A helical minibinder against a DUF1795 domain-containing protein

A surface that mixes oily and charged groups poses a double problem: a partner must cover the nonpolar side chains while leaving the polar ones either in water or suitably paired. The site considered here, on a DUF1795 domain-containing protein from Alphaproteobacteria, is of this kind. A helical stretch displays valine, leucine and isoleucine among lysine, arginine and glutamate, while nearby loops and strands present aromatic rings. The binder is a 74-residue protein of four helices. Every structure and every effect on binding described here is computed, not measured.

The target sequence, which may be one domain of the protein: MKLYNSIVYLKFFILFFSSTICYSNEYLENFIIPSDFQEKALVLDYNDSLTGIITISPKENIFSNYTWLNLYKLKVRELEYKSWLHDRLKKEVHNIIKVERLIRGPDSPIKDTLFDSARFSVPAIDDTIKKATLNPEWFCDSINSGFNKEGKYYQLYCAYPLGGFKFYLVLRLQNINNVYYYISASSLNNIRLRKVLEIADSFYLFK

The starting binder: SKKKADDAALIIIFMRGQGYPELSEKVYNFVAENTKPGDVDKQLDVMGKFMRKYRKEYKEIADAVLKAIEEINS

In silico complex, binder last:
């Protein structure tokens, strides 16, 4: 009886350790992230059609470049990618516009033209807000496609002139095993934007 | 100035992009309730007071916003 019980406990320990060893390989990253970047869990918005998964941004002074990459999972399984991307763009641009209106006011003209070092003027900011309100797609390339390790994706690439710099916004949609994933990427710097897009291109669900 | 206003707007937009959409909305509402449009110095001051209130709960993002405001005002 004691020998049988000892054998049973030994078998249970072996099974438990085997499960623990298998779990140690579950910490595979979804992205190849450079050492000057970090990833964190993305906070969910319960009223959104998206489930946040990961946000990726520079480690030091996260506001120095206004640069980020976010990964979401869609709650729907079926969509038409052109209309979905255009509707998502309207939502993303709406957030930009409402903040600009809060800070500057809807009727307040921009009178200070001292910001000329980047060859943009105050009227360019107002024109951008007005045009983006009417048709945010005006500042975007046509939807294109590309490939990564998970297959084909669709992408909008946009650049909004703001006060002597450009606000770059990239919306990427990809279906993987009948699940839609959404990557949004942004920066005020084209070099930093290309770096986060290289991170986006490394996207892989199973490694 | 225009740059200061651009930077103030970008803080709120960036908080949403950093995975803090709820906090970004709370900051938006607090600034809207306590300042006038175009008063960027007061908007930054009110934003800083709000972030200090949430500093313990949202330490990393609050410290980053407070640092950004300090740099904008320097």
């Amino acid at each position: 009886m004691k020998l049988y019980n000892s054998i049973v406990y030994l078998k249970f320990f072996i099974l438990f350790f085997s499960s623990t060893i298998c779990y140690s390989n579950e910490y595979l990253e979804n992205f190849i992230i450079p050492s000057d970047f970090q990833e964190k869990a993305l906070v969910l918005d319960y009223n959104d059609s998206l489930t946040g998964i990961i946000t990726i941004s520079p480690k030091e002074n996260i506001f120095s470049n206004y640069t980020w990459l976010n990964l979401y999972k869609l709650k729907v399984r079926e969509l038409e990618y052109k209309s979905w991307l255009h509707d998502r763009l309207k939502k993303e641009v709406h957030n930009i516009i409402k903040v600009e209106r809060l800070i500057r006011g809807p009727d307040s003209p921009i009178k200070d033209t001292l910001f000329d070092s980047a060859r943009f003027s105050v009227p360019a900011i107002d024109d951008t807000i007005k045009k983006a309100t009417l048709n945010p797609e005006w500042f975007c390339d046509s939807i294109n496609s590309g490939f990564n390790k998970e297959g084909k994706y669709y992408q909008l690439y946009c650049a909004y002139p703001l006060g002597g710099f450009k606000f770059y916004l990239v919306l990427r949609l990809q279906n993987i095993n009948n699940v839609y994933y959404y990557i949004s990427a942004s920066s005020l710097n084209n070099i930093r934007l290309r770096k986060v897009l290289e991170i986006a291109d490394s996207f892989y669900l199973f490694k | 100035s225009k740059k200061k206003a651009d930077d103030a707007a970008l803080i709120i937009i960036f908080m949403r992009g950093q995975g803090y959409p709820e906090l970004s909305e709370k900051v938006y509402n607090f600034v809207a309730e306590n300042t006038k449009p175009g008063d960027v110095d007061k908007q930054l001051d009110v934003m800083g007071k709000f972030m200090r209130k949430y500093r313990k709960e949202y330490k990393e993002i609050a410290d980053a916003v407070l640092k950004a405001i300090e740099e904008i005002n320097s």

In the starting model, the binder's first helix sets Leu10, Ile13 and Phe14 against the target's aromatic and aliphatic side chains. Its second helix lies along target Lys98, Val99 and Leu102, and its fourth covers the target loop bearing Ile62 and Phe63. Each mutant is made from and compared with the incumbent, the best design so far, which at first is the starting binder.

The first mutant, Phe14Leu, is predicted to leave the stability of the complex about unchanged. In the binder's first helix, the phenylalanine touches target Ile62, Phe63, Tyr66 and Trp68, and leucine reaches all but Ile62. A sizeable aliphatic group apparently serves about as well as a ring here, but with nothing gained the incumbent stays.

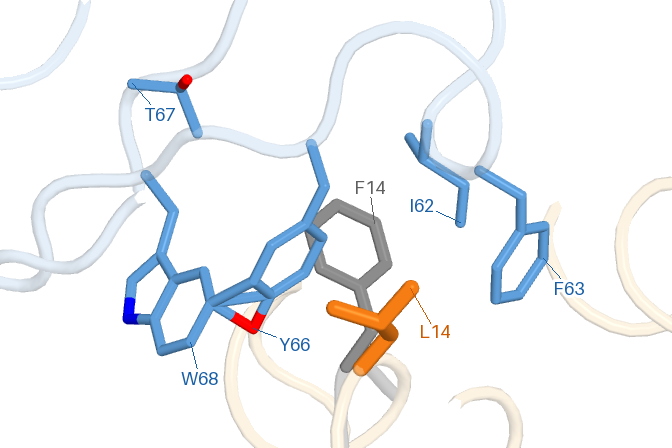
Phe14Leu beside target Ile62, Phe63, Tyr66 and Trp68, with the old side chain in gray, the new in orange and target residues in blue. The close-ups each come from a single predicted structure, whose polar contacts are dashed; the text goes by what most predictions agree on, which may be fewer bonds.

Gln43Leu, in the third helix, also makes little predicted difference. Glutamine rests on target Ile103 and hydrogen-bonds to the backbone of Leu102, whereas leucine makes nonpolar contact with both, and binder Ile13 now reaches target Leu162. The added packing may simply offset the lost bond. The swap is not kept.

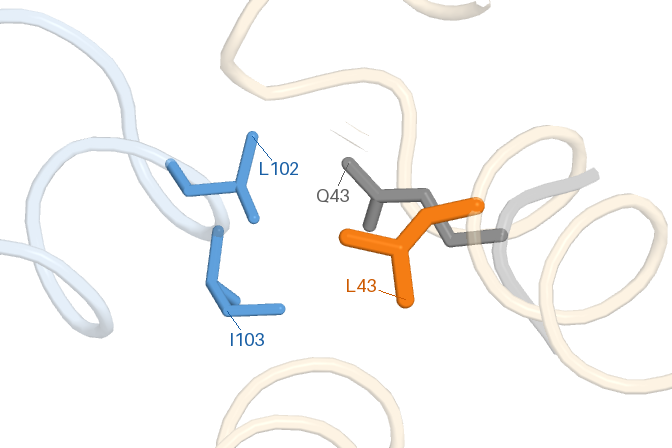
Gln43Leu with target Leu102 and Ile103.

Together, Asp6Lys and Gln18Glu are predicted to destabilize the complex greatly. Both lie in the first helix, where Asp6 forms a salt bridge with target Arg104 and touches Phe165, and Gln18 hydrogen-bonds to target Ser57 and touches Ile62. The mutant cannot be placed reliably on the target, so its contacts are unknown. Repulsion between the new lysine and Arg104 is plausible, but either swap could be responsible.

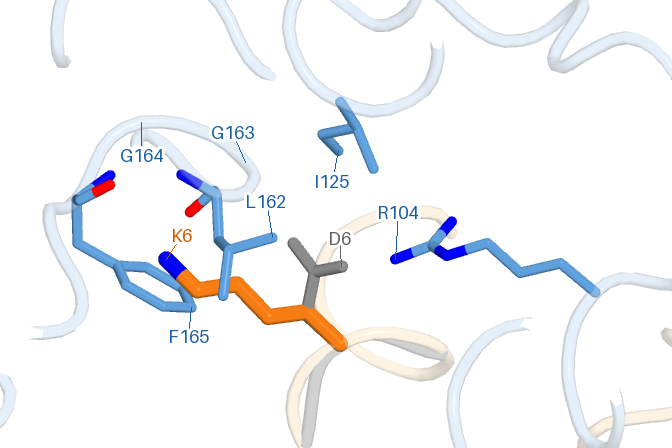
Asp6Lys, with the mutant laid onto the earlier design's pose, near target Arg104, Gly163, Gly164 and Phe165.

A large destabilization is predicted for Val31Tyr as well. The valine, in the second helix, sits against target Leu102, and with tyrosine no dependable binding arrangement emerges. The likely inference is that a space suited to a small branched side chain cannot take a phenol ring.

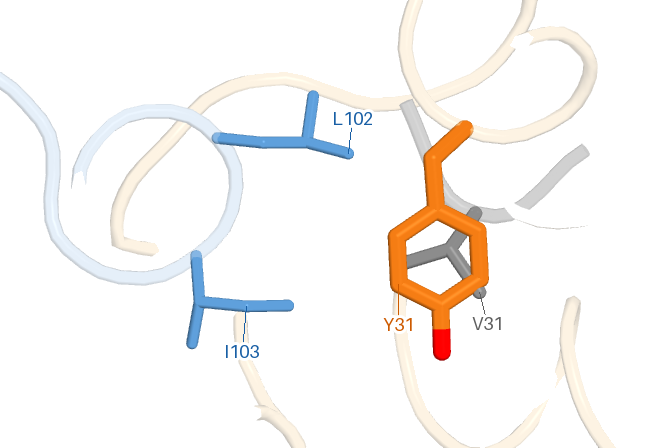
Val31Tyr with target Leu102 and Ile103.

Ala68Asn is predicted to stabilize the complex and becomes the incumbent. In the fourth helix, alanine touches only target Phe63. Asparagine preserves that contact and adds a hydrogen bond to target Tyr66. A tyrosine offers a hydroxyl as well as a ring, and the gain probably comes from giving this aromatic patch a compact polar partner.

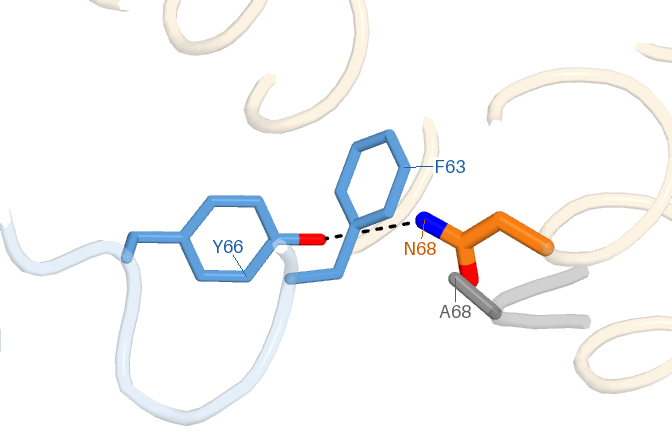
Ala68Asn with target Phe63 and Tyr66.

The pair Tyr28Phe and Glu60Asp is predicted to stabilize the complex further. In the second helix, Phe28 lies on target Lys98, Val99 and Leu102 just as tyrosine does. In the fourth, the shorter Asp60 gives up the salt bridge to target Lys40, and binder Ala64 loses touch with target Phe63. Removing a hydroxyl may suit the largely nonpolar surroundings of position 28, but the contacts show no evident gain, and neither swap is tested alone. Both pass into the new incumbent.

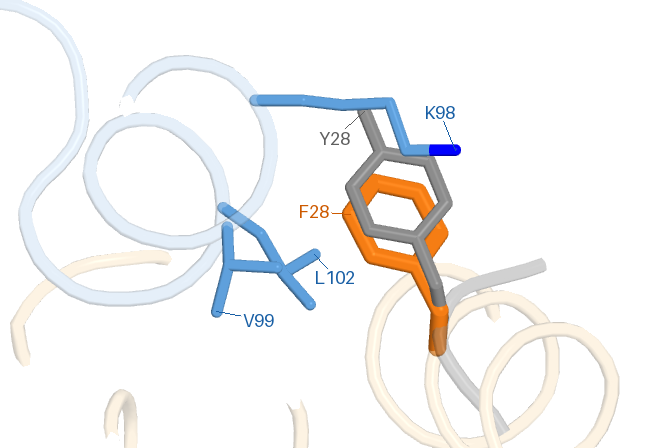
Tyr28Phe with target Lys98, Val99 and Leu102.

On its own, Asp6Ser is predicted to destabilize the complex sharply. The salt bridge with target Arg104 becomes a hydrogen bond, and the contact with Phe165 disappears. Nearby, binder Phe14 trades target Ile62 for Asn61, and binder Asp7 meets target Phe63. In this design, a neutral hydroxyl seems a poor substitute for a carboxylate facing arginine.

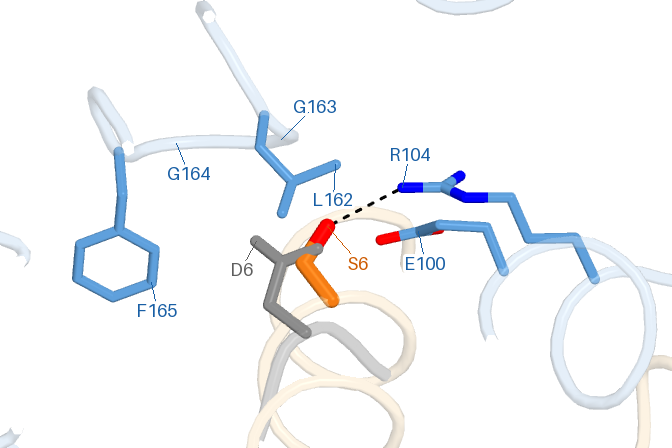
Asp6Ser with target Glu100, Arg104 and Phe165.

Combining Asp6Ser with Thr35Ser again gives a large predicted destabilization. Binder position 35, in a loop, has no lasting contact with the target in either form. Ser6 hydrogen-bonds to target Arg104 and this time retains Phe165, while binder Phe14 loses target Ile62. Keeping the Phe165 contact therefore appears insufficient to make up for the missing charge.

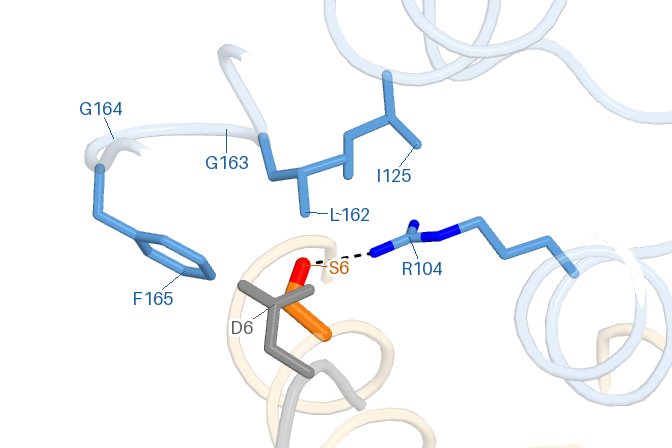
Asp6Ser with target Arg104, Ile125 and Phe165.

Asp6Ser with Glu22Lys is likewise predicted to destabilize the complex severely. In place of its salt bridge and Phe165 contact, position 6 hydrogen-bonds to target Arg104 and the backbone of Gly163. Lys22, at the start of the second helix, only grazes target Asp45, where glutamate has no steady partner, and binder Gln43 loses its bond to the backbone of target Ile103. Since Asp6Ser alone is so costly, little can be concluded about the lysine.

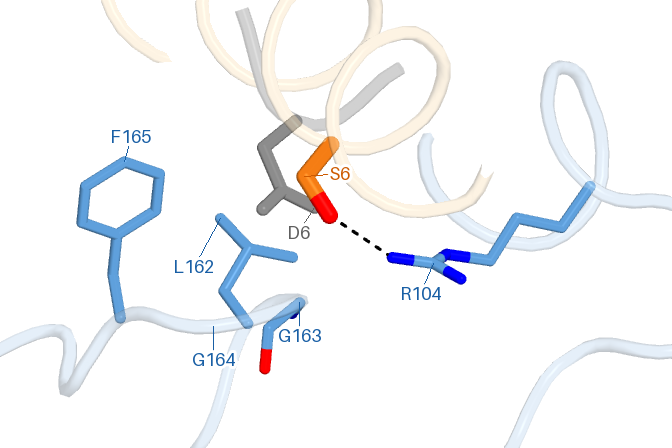
Asp6Ser with target Arg104, Gly163, Gly164 and Phe165.

For Glu25His with Glu71Gln, the prediction is a destabilized complex. In the second helix, His25 forfeits the salt bridge to target Lys98. In the fourth, Gln71 loses a hydrogen bond to target Asn61 and merely brushes Ile62. Binder Phe14 exchanges target Ile62 and Trp68 for Asn61, binder Pro21 leaves target Tyr46, and binder Ile72 meets target Phe63. The lost polar pairings and the disturbed packing could each contribute.

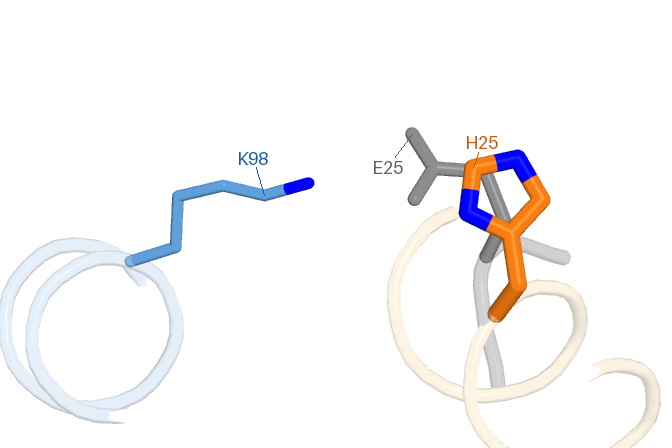
Glu25His with target Lys98.

The mutant carrying Ala5Asp and Glu22Ile is predicted to destabilize the complex greatly. Ala5, in the first helix, hardly reaches the target, whereas aspartate rests on target Ile103 and forms a salt bridge with Arg104. Ile22 gains both packing and a backbone hydrogen bond with target Asp45, and binder Asp7 meets target Phe63. These added contacts do not explain the result, and they show that a new salt bridge is no guarantee of a better design.

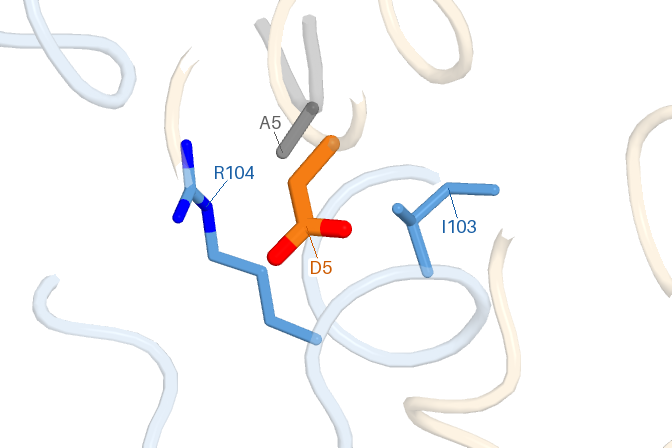
Ala5Asp with target Ile103 and Arg104.

Glu22Lys with Asp60Glu is predicted to stabilize the complex, and this mutant becomes the incumbent. Restoring glutamate at position 60 recovers the salt bridge to target Lys40. Unlike the glutamate it replaces, Lys22 engages the target, lying against Asp45 and Tyr46 and bonding to Asp45 through its backbone. Binder Gly19 and Leu23 add backbone hydrogen bonds to the same aspartate, and binder Tyr20 settles against it. The first turn of a helix has free backbone NH groups that suit a carboxylate, and removing a nearby negative charge may ease its approach. How the benefit divides between the swaps is unknown.

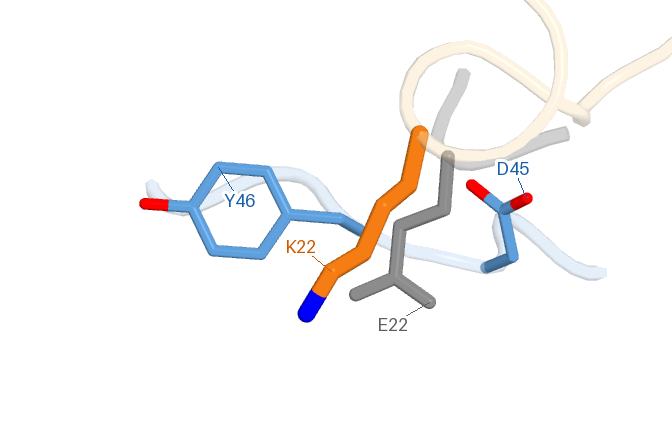
Glu22Lys with target Asp45 and Tyr46.

Leu10Met and Ala64Leu together are predicted to destabilize the complex. In the first helix, Leu10 nestles among target Tyr66, Phe165, Phe167 and Leu188, and methionine misses Phe165. In the fourth, Leu64 loses alanine's contact with target Ile62 despite its greater size. Among other shifts, binder Phe14 leaves target Phe63 and binder Pro37 leaves target Gly105, although binder Ala9 gains target Ile103. Both new residues are nonpolar, which suggests that shape matters at one or both positions.

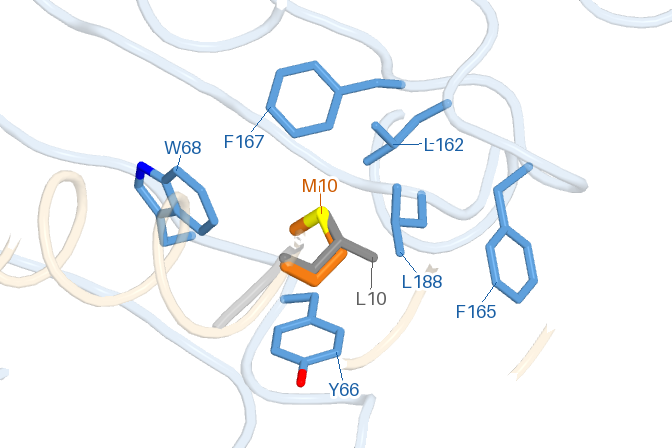
Leu10Met with target Tyr66, Phe165, Phe167 and Leu188.

Asp6Ser paired with Gly38Ile leaves predicted stability essentially unchanged, and the incumbent stays. Ser6 keeps target Phe165 and hydrogen-bonds to Arg104. It loses the salt bridge and the contacts with target Gly163 and Gly164, but also escapes the like charge of target Glu100. Binder Lys2 loses its backbone bond to Arg104. Ile38, in a binder loop, makes the same backbone hydrogen bond with target Ile103 as glycine. The contacts do not settle why serine is tolerated here: Ile38 may compensate, or the contacts now made at target Asp45 and Lys40 may lessen the reliance on Asp6.

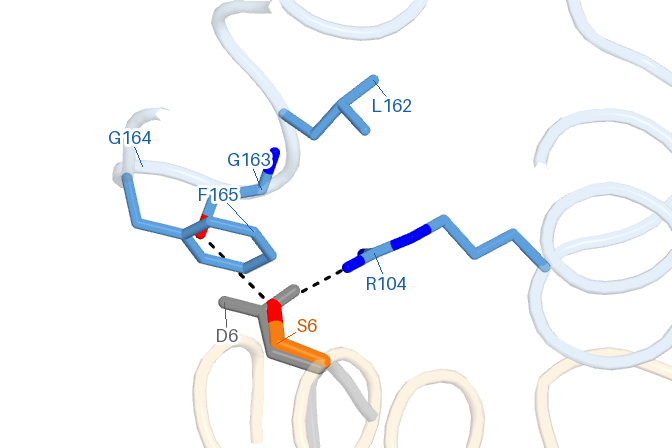
Asp6Ser with target Arg104, Leu162, Gly163, Gly164 and Phe165.

A large predicted destabilization follows from Ile12Val and Phe14Gly, both in the first helix. Val12 preserves the contact with target Val99, but Gly14 scarcely reaches target Phe63 and Trp68 and loses Tyr66. Binder Gly17 and Gln18 find new hydrogen bonds, while binder Gly19 and Tyr20 let go of target Asp45. Glycine is the likelier cause, since it vacates the aromatic patch and tends to weaken helices, though the swaps are not separated.

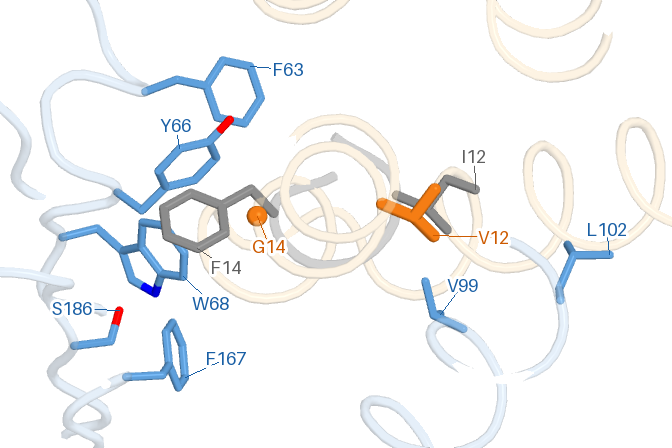
Phe14Gly and Ile12Val with target Phe63, Tyr66, Trp68 and Val99.

Ile11Ser with Phe28His is predicted to destabilize the complex strongly. Position 11, in the first helix, only skims target Phe63 and Tyr66 in either form. His28 retains target Lys98, Val99 and Leu102 and adds a hydrogen bond to the Lys98 backbone, while binder Lys2 and Ala64 lose their hold on target Arg104 and Ile62, respectively. Burying a polar imidazole may cost more than its bond repays, and serine may weaken the binder's own helix.

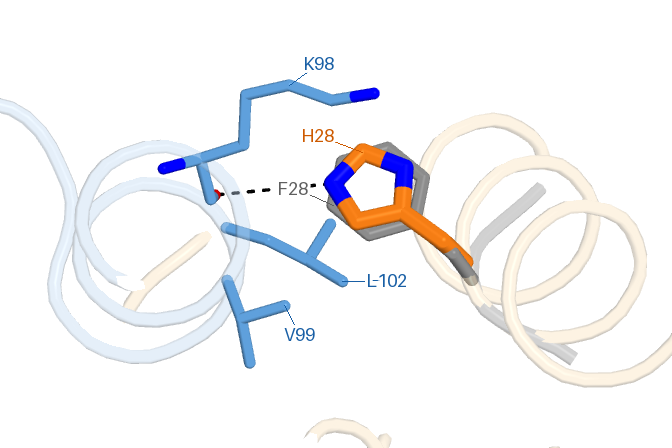
Phe28His with target Lys98, Val99 and Leu102.

The best design overall is thus the incumbent formed by Glu22Lys and Asp60Glu. With position 60 back at glutamate, it differs from the start by Glu22Lys, Tyr28Phe and Ala68Asn. Its complex is predicted to be far more stable than the starting one, and its interface is modelled with confidence.

Its sequence: SKKKADDAALIIIFMRGQGYPKLSEKVFNFVAENTKPGDVDKQLDVMGKFMRKYRKEYKEIADAVLKNIEEINS

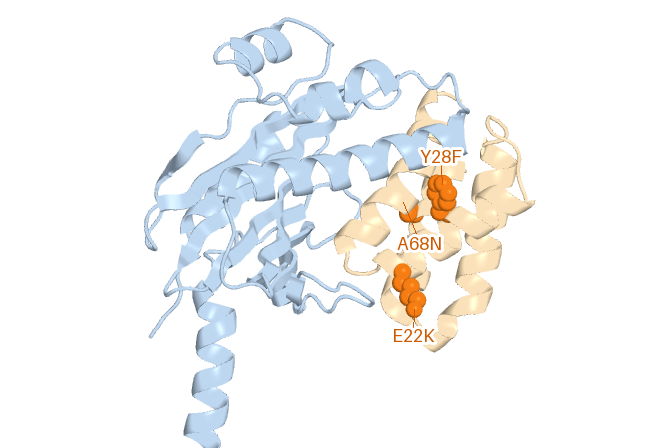
The whole final complex, with the target in pale blue, the binder in pale orange and the side chains that differ from the start as orange spheres.

Against this target, the predictions favor a binder with a closely fitted nonpolar center: leucine at position 10 and phenylalanine or leucine at 14 among the target's aromatic rings, with phenylalanine at 28 and a compact valine at 31 against the target helix. Around it they favor matched polar groups: binder Asn68 for target Tyr66, and binder Lys22 and Glu60, taken together, for target Asp45 and Lys40. Aspartate is the safest choice at position 6, opposite target Arg104, as serine is tolerated only in the best design and alongside Gly38Ile.

The predictions disfavor tyrosine at 31. On the less direct evidence of paired swaps, they also argue against lysine at 6, glycine at 14, histidine at 28, methionine at 10 with leucine at 64, aspartate at 5 with isoleucine at 22, and giving up the glutamates at 25 and 71.